User: How does a binder grip a helical surface where greasy and aromatic side chains lie among charged ones, covering the first without stranding the second? My target is a DUF3077 domain-containing protein from Pseudomonas viridiflava, and I start from a 77-residue minibinder.

Target sequence: QPLFSVNAGDSCEEALEHASVLTDCINKLTLQAGMNDDSSAAWAAHYLGDMVKAIIDDVTTSLQFPAEDRP

Starting binder: SERRARLEKAAEKIAETIVEGAKRKVEELEGEDGPEAEKKKKIAVEAAVKALEVIAEEFPDLDVEDLIEEVRELLNN

Predicted structure:
């Protein structure tokens, strides 16, 4: 499966891996914002959250519109 | 070590995406005049810089300082 897959599943897996890294960063930033009263960390977490949302929306769209060019 | 290499590649792409997103947000706000647009630009840039800094904490082998400087320069114009 992972060796020769050229379908939307491979692209979605990479996208979700990026979302996973972003979520780790969000957890650090929200903790920092809460413990240190650091609004800059809160804004950064919000920014990364927008990126995660965009990634999830892209994955959802890919699952609804499978690639027509697949062999 | 393969997993570490994959995660470093992902972190690098995320850092580049953070810079691209900051550029797009500033460009979007340049279509709006006024002090509120300038404040929103500053918030967007500072948020992107903070995000790059936390990525560097997670992946200390990534050198994000050039990217941080690039993002900060968005406010100089």
């Amino acid at each position: 499966q992972p060796l020769f897959s050229v379908n939307a599943g491979d692209s979605c897996e990479e996208a979700l891996e990026h979302a996973s890294v972003l979520t780790d960063c969000i957890n650090k930033l929200t903790l920092q914002a809460g413990m240190n009263d650091d609004s800059s960390a809160a804004w950064a977490a919000h920014y990364l959250g927008d990126m995660v949302k965009a990634i999830i929306d892209d994955v959802t769209t890919s699952l609804q519109f499978p690639a027509e060019d697949r062999p | 070590s393969e997993r570490r290499a994959r995660l470093e590649k992902a972190a690098e792409k995320i850092a580049e995406t953070i810079v691209e997103g900051a550029k797009r947000k500033v460009e979007e706000l340049e279509g709006e005049d006024g002090p509120e647009a300038e404040k929103k630009k500053k918030i967007a840039v500072e948020a992107a810089v903070k995000a790059l800094e936390v990525i560097a904490e997670e992946f200390p082998d990534l050198d994000v300082e050039d990217l941080i400087e690039e993002v900060r320069e968005l406010l100089n114009n």

Reply: It has to match both shape and charge. Here the binder's first helix lies along target H18, V21 and L22, while its second crosses C25, L29, W43 and Y47. Salt bridges reach target E17, K28 and D38. All structures and outcomes here are computed predictions, not measurements. Each step is compared with the incumbent, the best design so far, beginning with the starting binder.

User: Would K50A/F59R make the binder hold on more firmly?

Reply: No, less firmly, by prediction. In the incumbent, binder K50 lies against target L29, A41 and A44 and pairs with D38, while binder F59 covers target V21. Alanine cannot supply that reach or charge, and arginine brings a charge to a greasy spot. Either could matter, but the variant has no reliable pose to inspect.

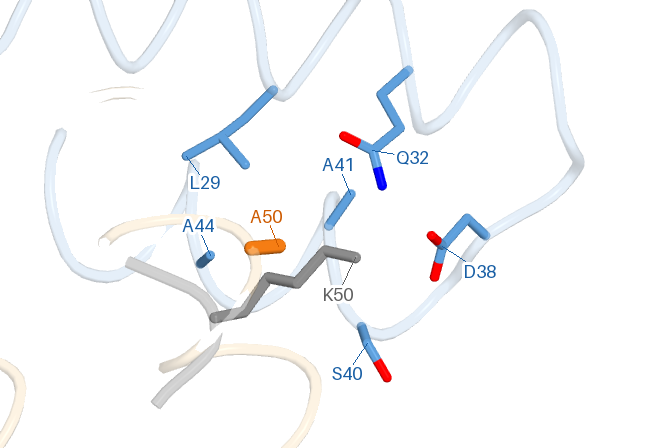
K50A near target L29, D38, A41 and A44, with the old side chain gray, the new one orange and target residues blue. Here and below, any dashes link polar atoms that lie close in one sampled model; the discussion ignores those that don't recur across predictions.

User: Does R6E/E58I improve on the incumbent?

Reply: No, predicted binding declines. Binder R6 forms a salt bridge with target E17, and binder E58 with target K28. The changes remove both partners and may set acid against acid at E17, though the pose is too uncertain to confirm that.

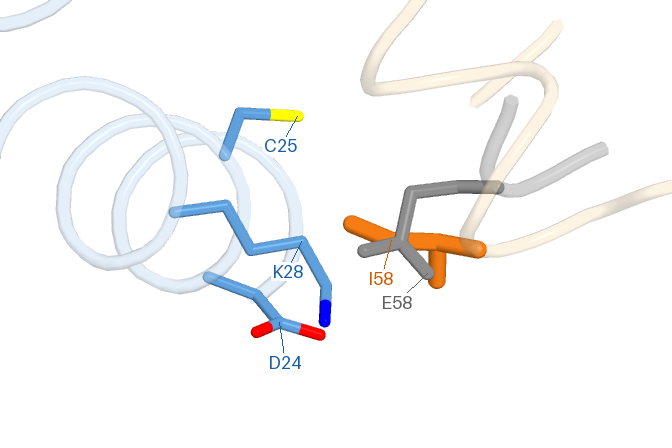
E58I beside target D24, C25 and K28.

User: Should I43E/A48P bind worse?

Reply: No, it should bind about the same, so the incumbent stays. Binder position 43 loses its contact with target W43, while proline touches target Y47 as alanine does. Proline usually strains a helix, but no net cost appears here.

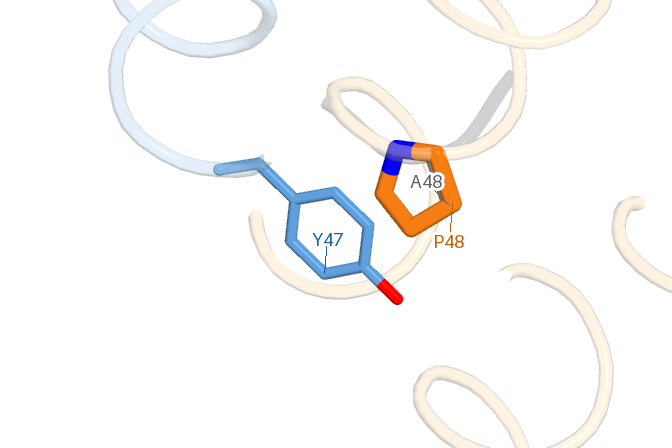
A48P next to target Y47.

User: Is R6K/E58R/F59A worth keeping?

Reply: Not especially; predicted binding barely changes. Binder K6 keeps the bridge to target E17 and adds E13. Binder R58 trades target K28 for C25, which binder I55 now also touches, and binder A59 lets go of target V21. Gains and losses may cancel.

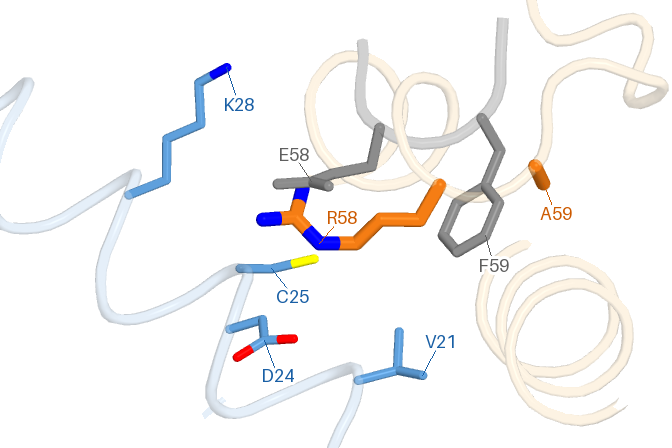
E58R and F59A with target V21, D24, C25 and K28.

User: Characterise the outcome of K13E/A48G.

Reply: Predicted binding is essentially unchanged, and neither change is kept. Binder E13 hydrogen-bonds to target H18, where lysine simply rests against it, and binder G48 only grazes target Y47. Both positions seem fairly tolerant.

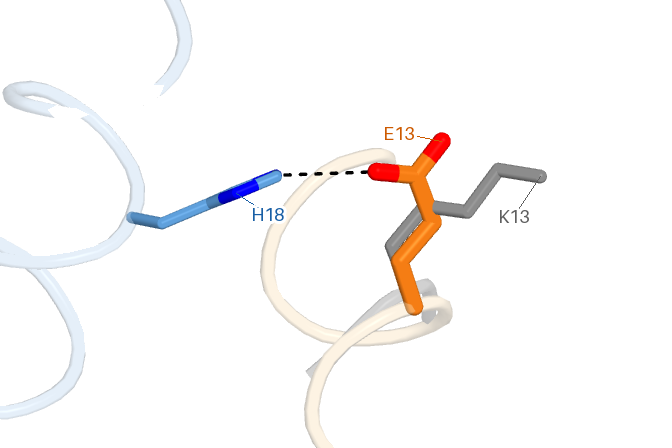
K13E beside target H18.

User: Would the grip be firmer with A10S/A47I?

Reply: Yes, it is predicted to be firmer, and this becomes the incumbent. Binder S10 turns a plain contact with target H18 into a hydrogen bond. Binder I47 keeps target W43 and Y47 and also reaches A44, plausibly filling space that alanine leaves open.

The first helix's contacts shift too. Binder K13, I14 and T17 pick up target F4, binder I18 loses target M51, and binder I18 and A22 lose their backbone hydrogen bonds to target Y47. Neither change can claim the gain alone.

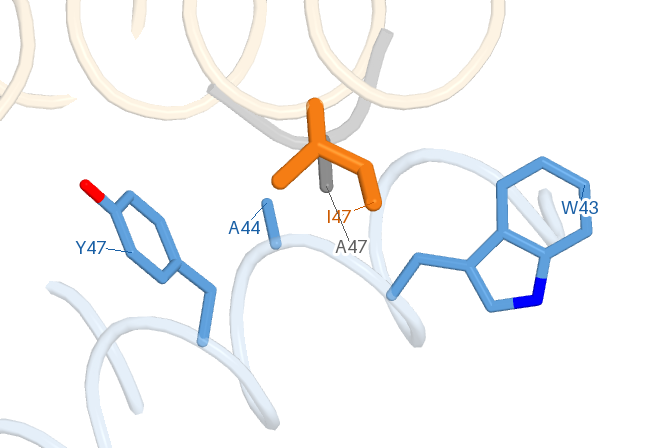
A47I among target W43, A44 and Y47.

User: Is binding improved in the K13N/V54M version?

Reply: No, it is expected to decline. Binder N13 loses target F4 and scarcely reaches H18. Binder M54 meets the same target C25, K28 and L29 as valine. Binder I43 loses target W43, although binder I18 regains its backbone bond to target Y47. The longer methionine may nudge the helix, or the shorter asparagine may be the cost.

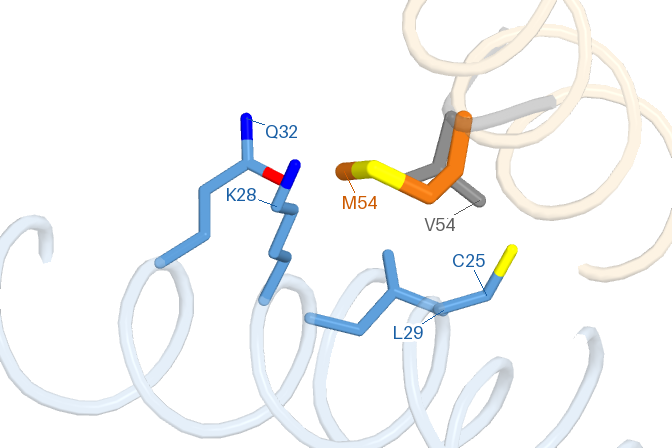
V54M with target C25, K28, L29 and Q32.

User: Should S10T/I14T/K50E fall behind the incumbent?

Reply: Yes, far behind in predicted binding. No dependable pose emerges, so the old contacts are the only guide. Binder I14 covers target F4, H18, V21 and L22, a largely nonpolar patch ill suited to the smaller, polar threonine. Glutamate at binder 50 would face target D38 with a like charge. Threonine at binder 10 keeps the hydroxyl that serine offers target H18, so it looks the mildest change.

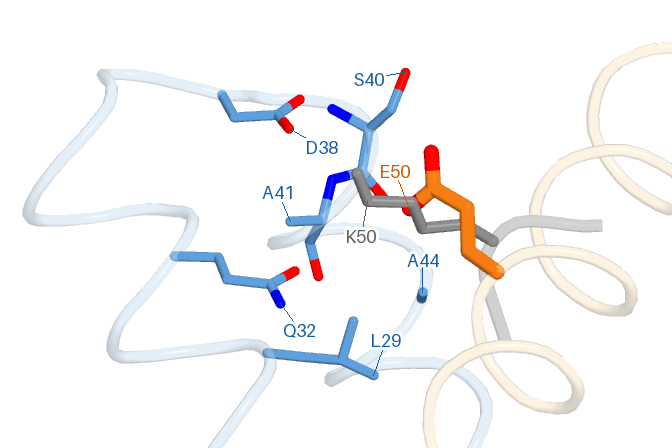
K50E near target L29, D38, S40, A41 and A44.

User: Would L7F/A51R be worth adopting?

Reply: No, predicted binding drops sharply. In the incumbent, binder L7 just brushes target E17 and V21, and binder A51 does the same with target A44 and L48. Light contact need not mean spare room: arginine probably crowds a tight, nonpolar space. With no trustworthy pose, the phenylalanine cannot be ruled out either.

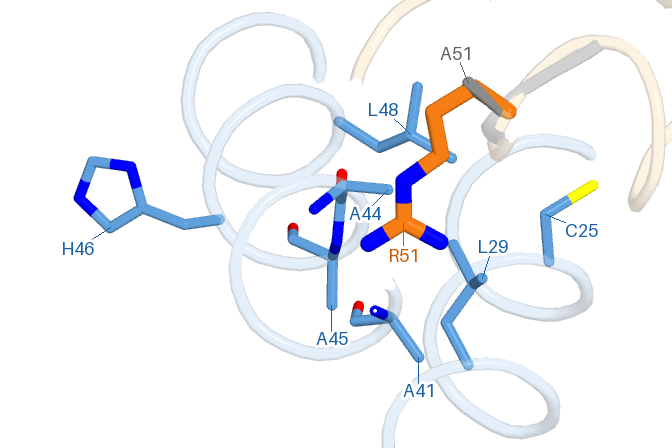
A51R laid onto the earlier design's pose, with target C25, L29, A41, A44 and L48.

User: How does R3L/R24Y fare?

Reply: Predicted binding is greatly impaired. Binder position 3 only skims target E17 before and after, and binder 24 loses a faint contact with target Q1. Binder R6 gains a bridge to target E13, while the first helix loses target F4. Removing positive charge near an acidic patch could hurt, but the contacts do not explain so large a drop.

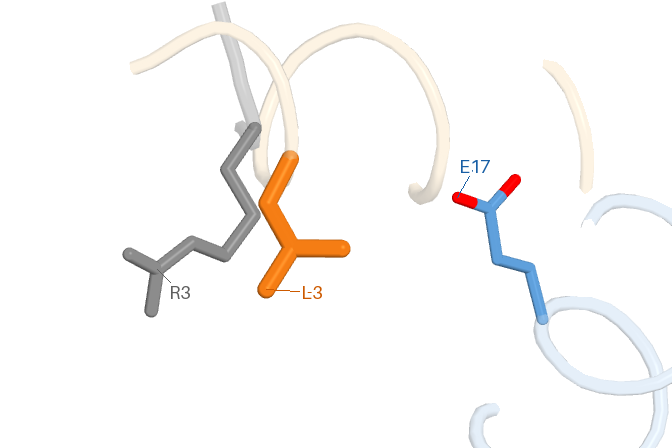
R3L near target E17.

User: Would S10A/E58V hold the target more firmly?

Reply: No, about as firmly in the prediction, so the incumbent stands. Binder A10 gives up the hydrogen bond to target H18, and the target F4 contacts vanish, which suggests neither is essential. Binder V58 still touches target K28. It loses glutamate's salt bridge but also its likely repulsion from target D24, which may be an even trade.

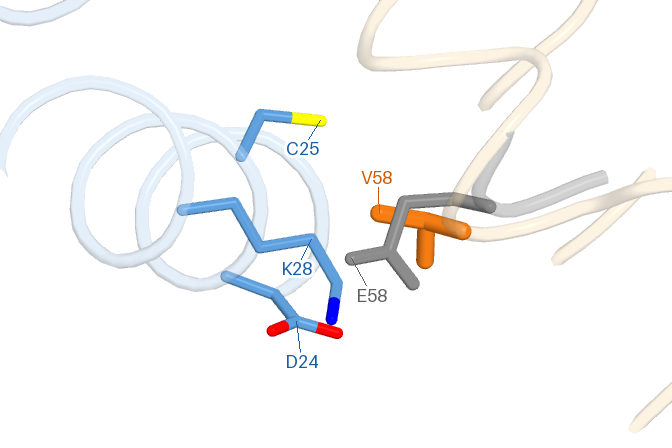
E58V beside target D24, C25 and K28.

User: Does A5E/E58L bind better than the incumbent?

Reply: Yes, predicted binding improves, and both changes carry forward. Binder position 5 makes no lasting target contact either way. Binder L58 sheds the charge near target D24 and lies across D24, C25 and K28, making it the likelier contributor. Shape may matter as well as greasiness, since valine reaches only K28 and isoleucine appears in a losing pair, though each comes with another change.

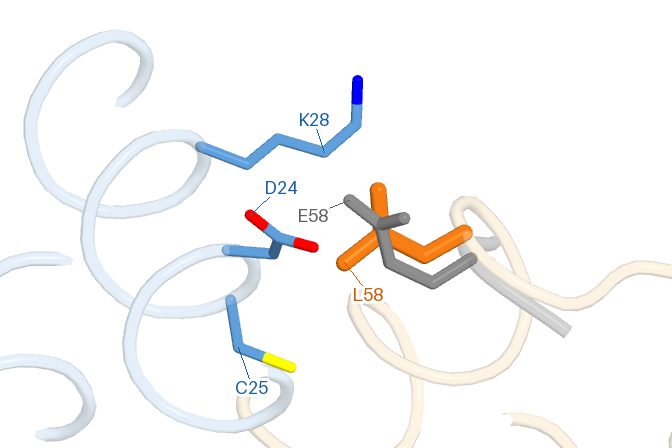
E58L beside target D24, C25 and K28.

User: Should E12I/G21D/F59Y do worse?

Reply: No, it should bind better, and it takes over as incumbent. Binder D21 touches and hydrogen-bonds to target Y47, where glycine offers no steady contact; a carboxylate suits a tyrosine hydroxyl. Binder Y59 covers target V21 as phenylalanine does, binder 12 stays off the interface, and binder K50 loses target S40. The new bond is a plausible cause, but it is not tested alone.

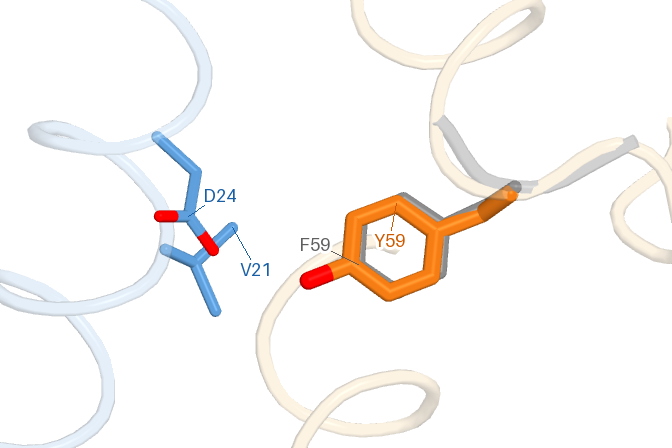
F59Y with target V21 and D24.

User: Is there reason to keep I14L/R24F?

Reply: No, binding is computed to decline. Binder L14 meets the same target H18, V21 and L22 as isoleucine, and binder 24 has no steady contact before or after. The contacts leave this unexplained, although both replacements tried for R24 occur in losing designs.

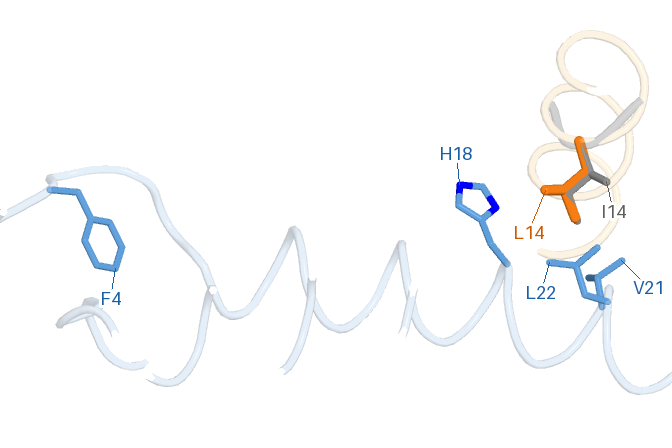
I14L with target F4, H18, V21 and L22.

User: What is the outcome of V54D/I55H?

Reply: Predicted binding is severely impaired. Binder V54 nestles among target C25, K28 and L29, and binder I55 lightly touches C25. Making both polar probably buries groups that prefer water, a cost that nearby K28 may not repay. The variant's pose is too doubtful to check.

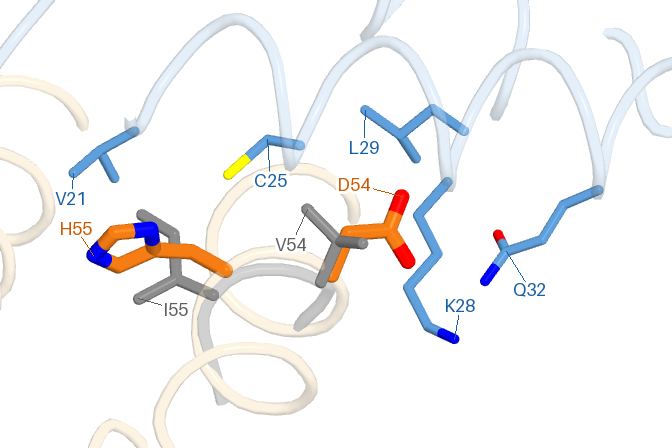
V54D and I55H laid onto the earlier design's pose, with target V21, C25, K28, L29 and Q32.

User: Would I43E/L52I/E73S tighten the hold?

Reply: No, the predicted hold is about the same, and the incumbent remains. None of these binder positions steadily touches the target before or after. Binder K50 gains a hydrogen bond to target Q32 while binder E46 loses one to target S40, perhaps an even exchange.

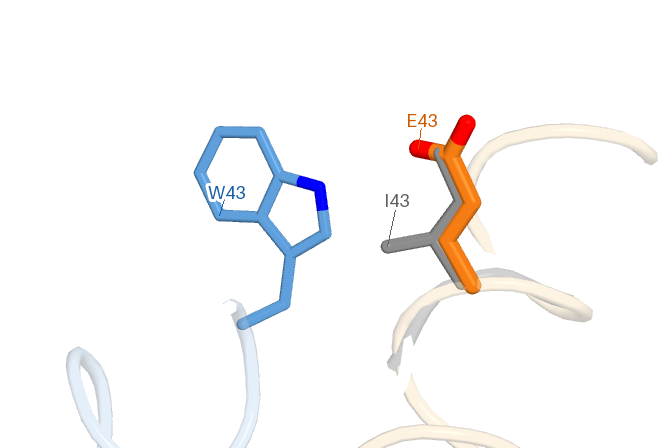
I43E near target W43.

User: Which design comes out best overall?

Reply: The one carrying A5E/A10S/E12I/G21D/A47I/E58L/F59Y. It is predicted to bind far better than the start, with a confidently modelled interface.

Final binder: SERRERLEKSAIKIAETIVEDAKRKVEELEGEDGPEAEKKKKIAVEIAVKALEVIAELYPDLDVEDLIEEVRELLNN

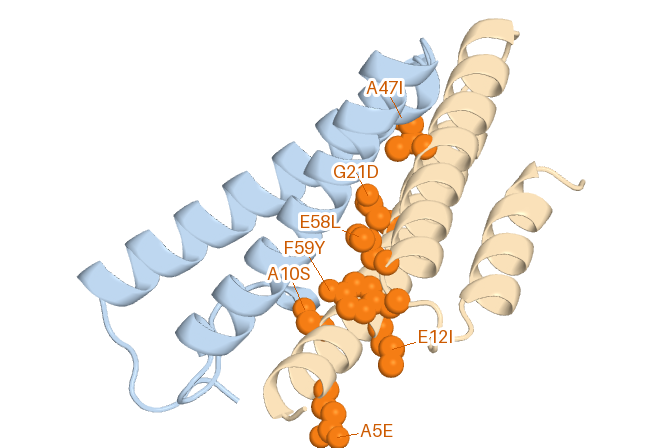
The whole final complex, with the target pale blue, the binder pale orange and side chains that differ from the start as orange spheres.

User: What does this target want from a binder?

Reply: The predictions favor a close-fitting nonpolar centre with polar partners around it, though every step combines changes, so individual preferences are inferred. The centre uses binder I14 on target H18, V21 and L22, binder I47 on target W43, A44 and Y47, and a small binder A51 against target L48. Compact binder V54 and leucine at 58 cover the patch around target C25 and K28, with binder Y59 on target V21.

Around that centre, the predictions favor a long, positive side chain at binder 50 for target D38, basic residues such as binder R3 near target E17, and a hydrogen-bond acceptor at binder 21 for target Y47. Binder E57 pairs with target K28 in the final model, and binder S10 bonds to target H18 but seems optional. Binder 43 and 48 appear forgiving.

The predictions argue against acids facing target E17 or D38, polar replacements at binder 14, 54 and 55, and a bulky charge at binder 51. Swapping binder R24 for an aromatic residue also warrants caution, even though the contacts do not show why.